Biochemist: Our target is a glutaredoxin family protein from Planctomycetota, possibly a single domain of it: MNKVTFFTKDCCPLCESAWFVVERLRGRLPFDVEKIDITDPGNRRWYAMYCNDIPVIHLNGREVFRHRVSERRLRELIESAEGGA

The starting binder is a nanobody: QVQLVESGGGLVQPGGSLRLSCAASGFTVSTYALAWFRQAPGKEREGVSWLAIIGGIPTYVDSVKDRFTISRHNANNTVYLQMNMLKPEDTAIYYCAANDDYGIFFGEDDFDYWGQGTQVTVSS

In silico complex, binder last:
């Protein structure tokens, strides 16, 4: 099962727009989703790495988008990983 | 057949204003993501402003923030870029672009449809 990790924080309008893309795709393709708030105390490593770049999206542990997202490109990446898994 | 036609470019003095128009045909502007790009002489084409499908949230590159406003007018199927407080560094060919993708901050290669460009020159 593919896993999408979505790095975000509260009060981030761009993150909300990008999250909509992930939710749309989840309604059409099988994959797991993990949402990580980089401002949570246990996530200092992620905050240091991504605080100026959210939203950030990983697919199966690899970064595929940073501060941008395309539904078409994310769908293609997930579908290609399904063929490889 | 999808077409985008820009207009409204011209010569203005520093501090002046222009409104660019992008008339769309072959699709409804409310169902597409829209953007303005610009290319200054000797420079790479850069994104200026984006209007997402979802929420209609406008975004801007920092250098034009609070001076430029992107808007969509569904009744006439047109996208506008209101440019205020123009500076010489805003001199460029401005292009309208569209794709049918849900997303944000699309790069140049994410857009399927482009207008021909309209020249904006800011000079005293």

Where does it sit?

Structural biologist: Against a helical stretch of the target, from Pro13 to Arg24, together with Pro55 and an arginine-rich loop and helix spanning His67 to Arg73. The binder's CDR3 loop supplies most of the contacts. Numbering is sequential along each chain and follows no antibody scheme. Every structure and effect here comes from computation rather than measurement.

Biochemist: The first trial is Gly107Pro, in CDR3. Is it predicted to strengthen or weaken binding?

Structural biologist: It is predicted to strengthen it, and is kept. Glycine only grazes the target's Arg68, whereas proline rests against it. The binder's Asp101 also gains packing against the target's Arg72. Proline may help both by adding surface and by stiffening the loop.

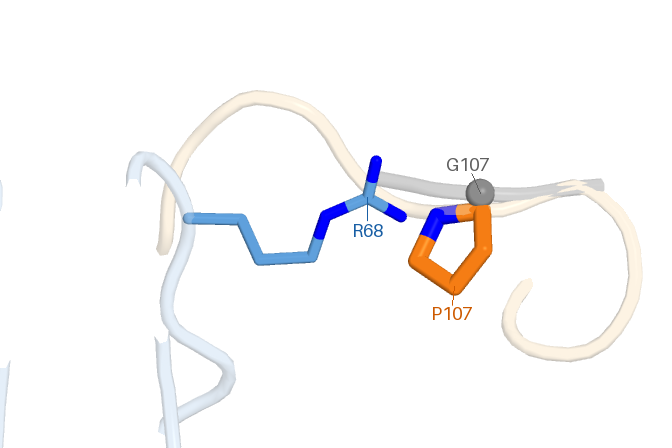
Gly107Pro beside the target's Arg68, with the old side chain gray, the new one orange and target residues blue. Each close-up shows one of several predicted models, with close polar atoms joined by dashes; the description keeps to bonds found in a majority of the models.

Biochemist: Will Ile104Phe, also in CDR3, let the binder engage more strongly?

Structural biologist: Yes, more strongly in the prediction, so it carries forward. Phenylalanine retains isoleucine's contacts with the target's Leu14, Pro55 and Arg68 and its backbone hydrogen bond to Val69, and adds packing against Ser17, Ala18 and Val69. The larger ring probably fills this partly hydrophobic patch better. Nearby, the binder's Phe105 reaches target His67, although binder Tyr102 loses a backbone hydrogen bond to target Glu71.

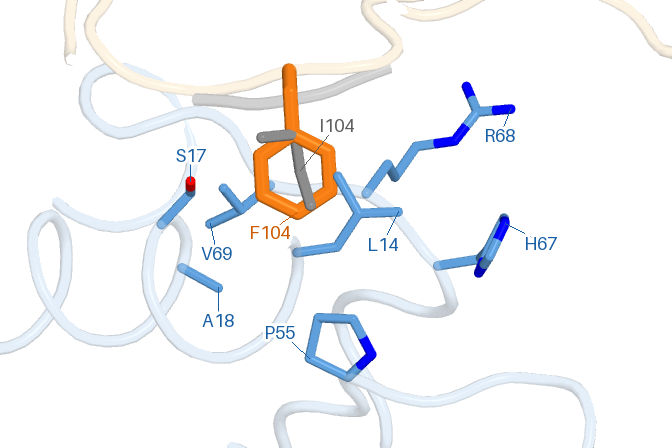
Ile104Phe among the target's Leu14, Ser17, Ala18, Pro55, Arg68 and Val69.

Biochemist: Which word fits binding with Tyr102Arg, in the same loop: stronger or weaker?

Structural biologist: Far weaker, as modelled. Tyrosine lies against the target's Phe20 and Arg24, while the variant cannot be placed reliably. Losing the ring and bringing a positive charge near Arg24 could both hurt.

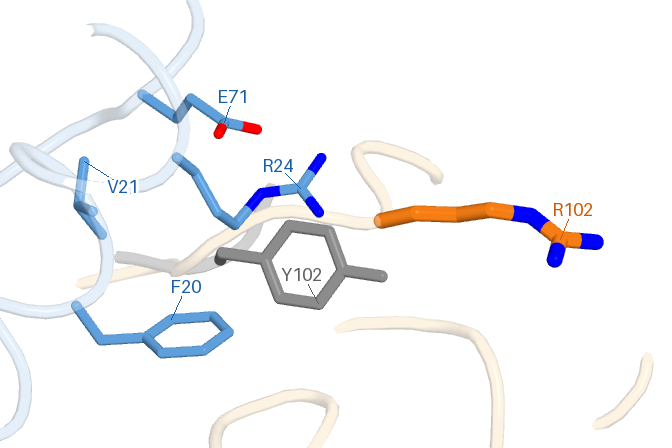
Tyr102Arg overlaid on the earlier pose, near the target's Phe20, Val21, Arg24 and Glu71.

Biochemist: Is Phe105His, further along CDR3, expected to increase affinity?

Structural biologist: No, a large decrease is expected. Phenylalanine leans on the target's His67 and Arg68, and with histidine no dependable arrangement emerges. A smaller, more polar ring may cover them poorly.

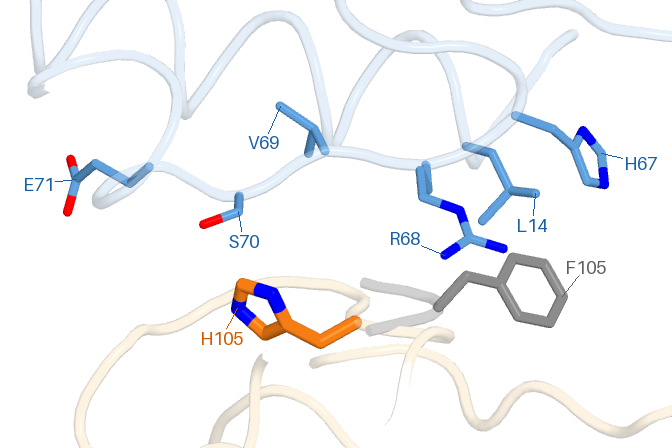
Phe105His overlaid on the earlier pose, near the target's Leu14, His67 and Arg68.

Biochemist: Would swapping the best design so far for its Asp112Arg variant improve our hit?

Structural biologist: No, a large setback is predicted. This aspartate, late in CDR3, forms a salt bridge with the target's Arg72. The variant's placement is uncertain, but reversing the charge presumably turns attraction into repulsion.

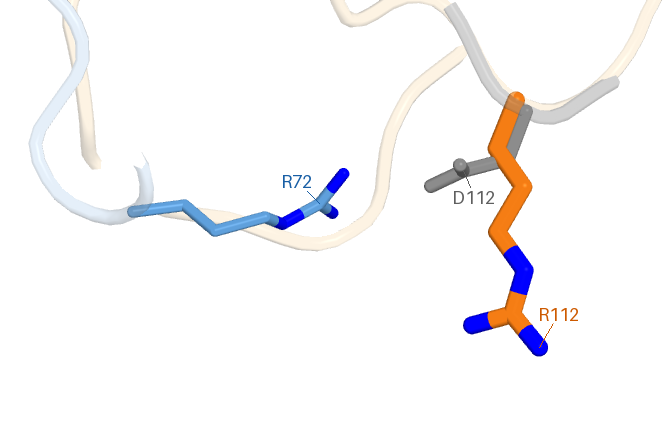
Asp112Arg overlaid on the earlier pose, beside the target's Arg72.

Biochemist: Is Phe105Ser predicted to strengthen or weaken binding?

Structural biologist: It is predicted to weaken it greatly, leaving no trustworthy pose. Serine is probably too small to replace the ring against the target's His67 and Arg68.

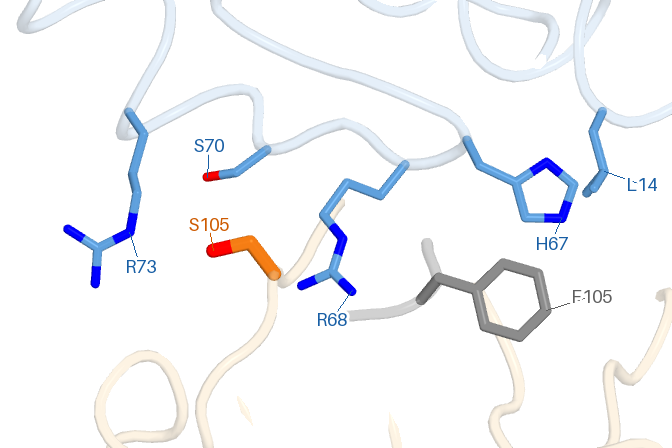
Phe105Ser overlaid on the earlier pose, near the target's His67, Arg68 and Ser70.

Biochemist: Will Phe106Tyr, next door, let the binder engage more strongly?

Structural biologist: No, much less strongly, by prediction. Phenylalanine sits against the target's Ser70. There may be no room or partner for the added hydroxyl, but the variant's structure is too uncertain to tell.

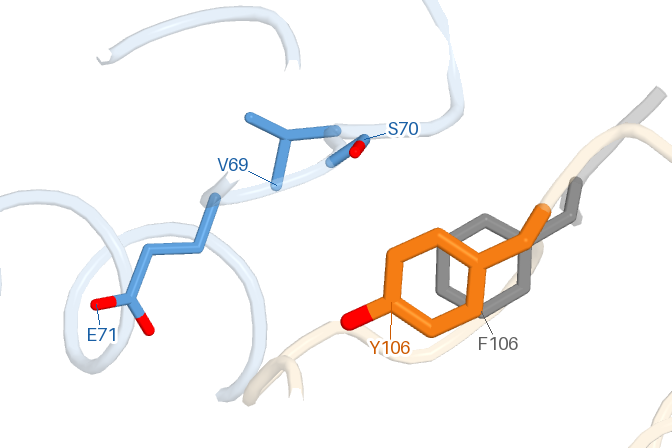
Phe106Tyr with the target's Val69, Ser70 and Glu71.

Biochemist: And binding with Phe106Leu: stronger or weaker?

Structural biologist: Computed to be far weaker, with no clear placement. Leucine is hydrophobic but lacks the flat ring that meets the target's Ser70. Taken with tyrosine, this suggests that phenylalanine's exact shape matters.

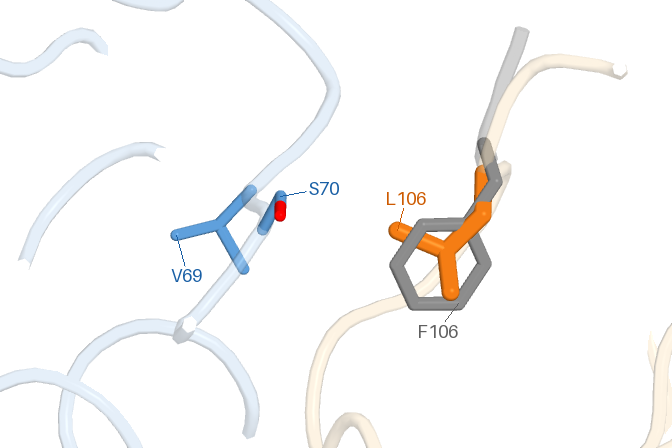
Phe106Leu with the target's Val69 and Ser70.

Biochemist: Is Phe105Glu expected to raise affinity?

Structural biologist: No, a steep drop is expected. Glutamate only brushes the target's His67 and Arg68, where the ring packs, and the binder's Phe104 loses contact with target Pro55. A charge complementary to arginine apparently cannot make up for lost packing.

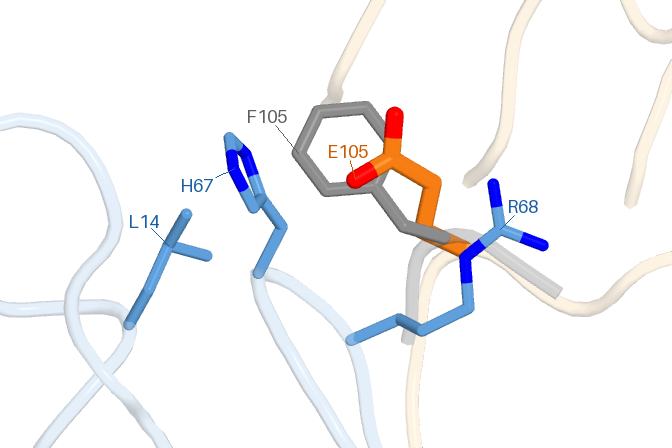
Phe105Glu with the target's Leu14, His67 and Arg68.

Biochemist: Would Ile54Met, in CDR2, improve on the best design so far?

Structural biologist: Yes, it is a predicted improvement, and it stays. Isoleucine touches the target's Phe20, yet methionine has no consistent target contact. Meanwhile, the binder's Tyr102 regains its backbone hydrogen bond with target Glu71. Binder Asp101 trades packing against the target's Ser70 and Glu71 for Arg72, while coming near Glu71's like charge. CDR3 may settle differently, but these mixed changes don't clearly explain the gain.

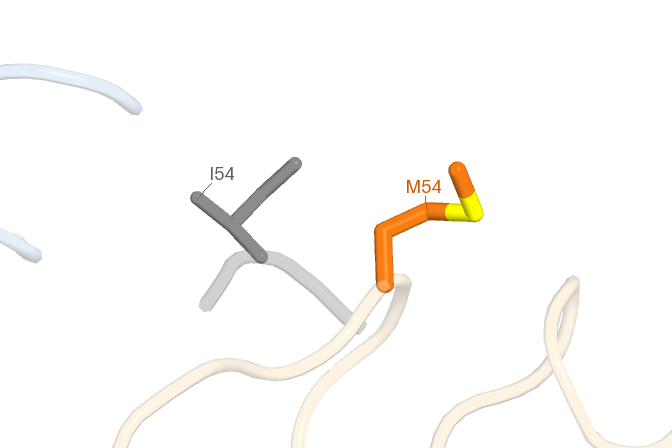
Ile54Met, with the old binder overlaid on the new pose and no target residue near enough to draw.

Biochemist: With Met54 in the binder, is Phe105His predicted to strengthen or weaken binding?

Structural biologist: Predicted binding again falls sharply, and the pose is unreliable. The CDR2 edit does not seem to relax the need for phenylalanine against the target's His67 and Arg68.

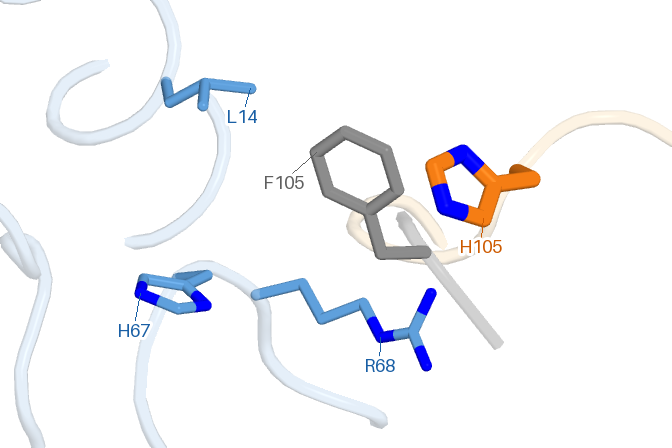
Phe105His with the target's Leu14, His67 and Arg68.

Biochemist: Will Phe105Ser on this background let the binder engage more strongly?

Structural biologist: No, far less strongly as modelled, without a convincing placement. Loss of the ring's packing against the target's His67 and Arg68 remains the likely cause.

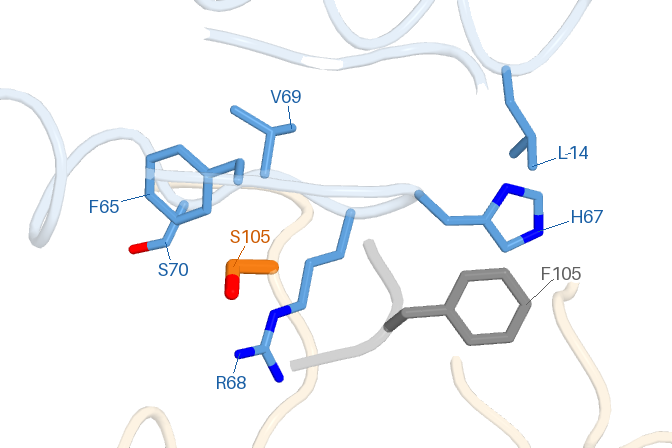
Phe105Ser overlaid on the earlier pose, near the target's Phe65, His67 and Arg68.

Biochemist: Back in CDR2, is binding with Ile57Asn stronger or weaker?

Structural biologist: Much weaker, the prediction says. Isoleucine rests on the target's Pro13. The variant's position is unresolved, but a polar amide is plausibly a poor partner for that nonpolar ring.

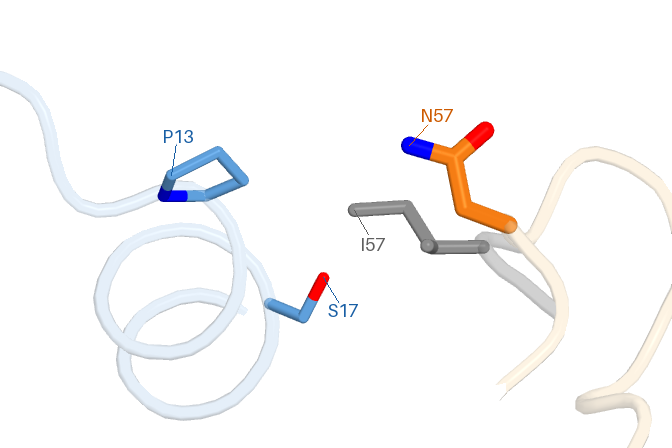
Ile57Asn overlaid on the earlier pose, near the target's Pro13 and Ser17.

Biochemist: Is Asn99Val, early in CDR3, expected to increase affinity?

Structural biologist: No, little change is expected, so asparagine stays. Either side chain only skims the target's Arg72. The binder's Phe105 gains a backbone hydrogen bond to target Arg68, binder Tyr102 loses its contacts with target Glu71, and binder Asp101 shifts its packing. These changes may cancel out.

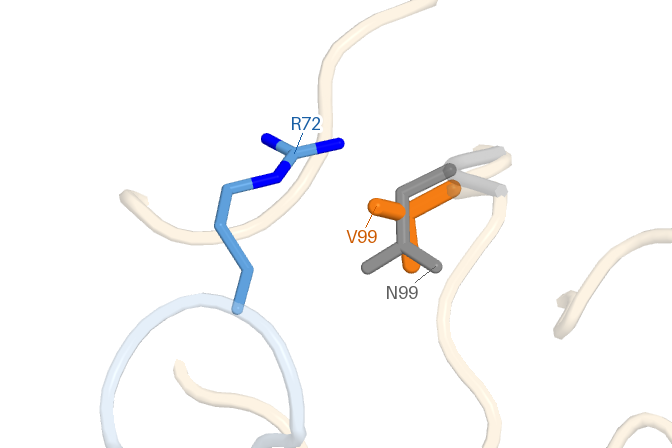
Asn99Val beside the target's Arg72.

Biochemist: Would moving to the Phe104Met variant improve our hit?

Structural biologist: No, it is a major predicted setback, with no credible pose. Flexible methionine probably cannot match the ring's broad fit against the target's Leu14, Ser17, Ala18, Pro55, Arg68 and Val69. As isoleucine also suggests, shape seems to count beyond hydrophobicity.

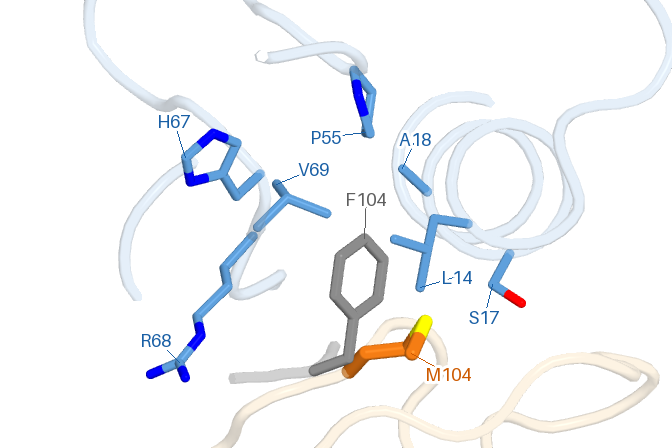
Phe104Met among the target's Leu14, Ser17, Ala18, Pro55, Arg68 and Val69.

Biochemist: Is Ala33Ser, in CDR1, predicted to strengthen or weaken binding?

Structural biologist: Neither; predicted binding stays about the same, and alanine remains. Neither residue makes lasting contact with the target, so the hydroxyl probably has little to offer.

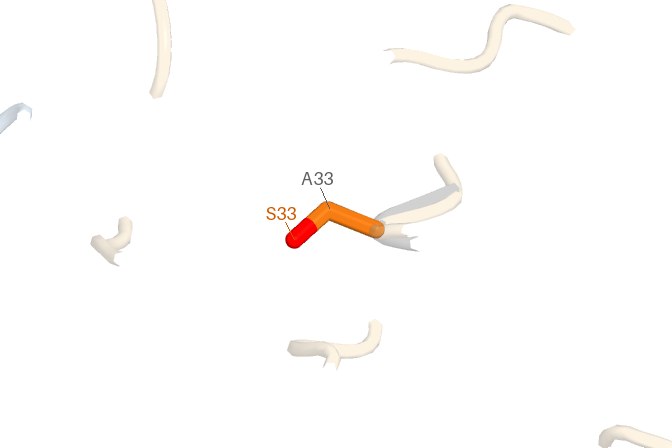
Ala33Ser, with no target residue near enough to draw.

Biochemist: Will Tyr102Leu let the binder engage more strongly?

Structural biologist: No, modelled binding is far weaker. Tyrosine now lies against the target's Phe20, Arg24 and Glu71. The variant cannot be positioned with confidence, but since leucine fares badly without arginine's charge, the aromatic side chain itself seems important.

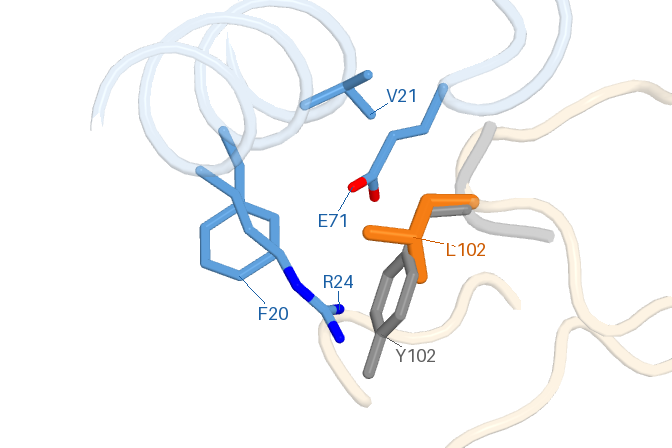
Tyr102Leu with the target's Phe20, Val21, Arg24 and Glu71.

Biochemist: Is Asp112Leu expected to increase affinity?

Structural biologist: No, a large decrease is expected, and the pose is doubtful. Leucine cannot form aspartate's salt bridge with the target's Arg72. Removing that attraction appears costly even without adding repulsion.

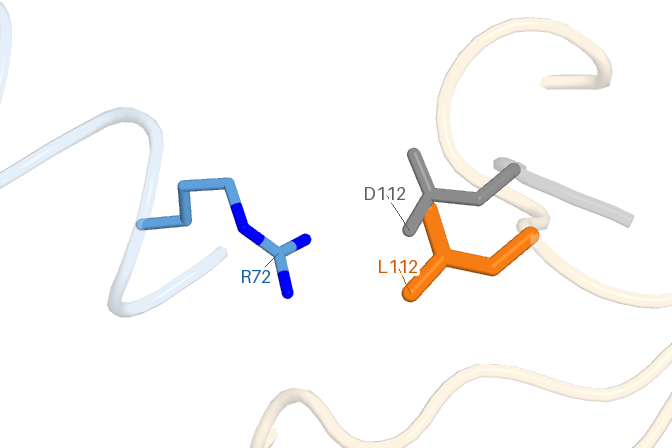
Asp112Leu beside the target's Arg72.

Biochemist: Which design comes out best overall?

Structural biologist: Ile54Met+Ile104Phe+Gly107Pro, which is predicted to bind far better than the start and has a confidently modelled interface. Its sequence is: QVQLVESGGGLVQPGGSLRLSCAASGFTVSTYALAWFRQAPGKEREGVSWLAIMGGIPTYVDSVKDRFTISRHNANNTVYLQMNMLKPEDTAIYYCAANDDYGFFFPEDDFDYWGQGTQVTVSS

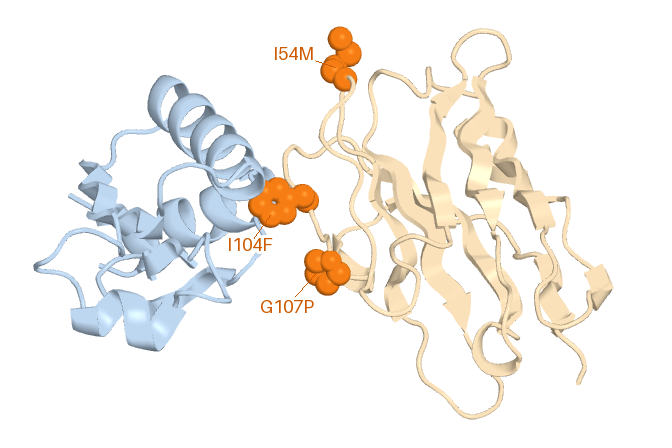
The final complex, with the target pale blue, the binder pale orange and the side chains of Ile54Met+Ile104Phe+Gly107Pro as orange spheres.

Biochemist: So what does this target want from a binder?

Structural biologist: The predictions favor an aromatic CDR3. That means tyrosine at 102 against the target's Phe20 and Arg24, and phenylalanines at 104 in the patch around target Leu14 and Val69, at 105 against target His67 and Arg68, and at 106 against target Ser70. Proline is preferred to glycine at 107.

Acidic residues flank those rings. The binder's Asp100 and Asp112 pair with target Arg72, and its Asp110 with target Arg73, while its Asp101 hydrogen bonds to target Ser70. Of these, only Asp112 is tested by an edit. In CDR2, the predictions favor hydrophobic isoleucine at 57 against target Pro13 and, for unclear reasons, methionine at 54.

They argue against removing or reversing the charge at binder position 112, putting a polar residue at 57, or replacing any of those rings, even with something as similar as histidine at 105 or tyrosine at 106.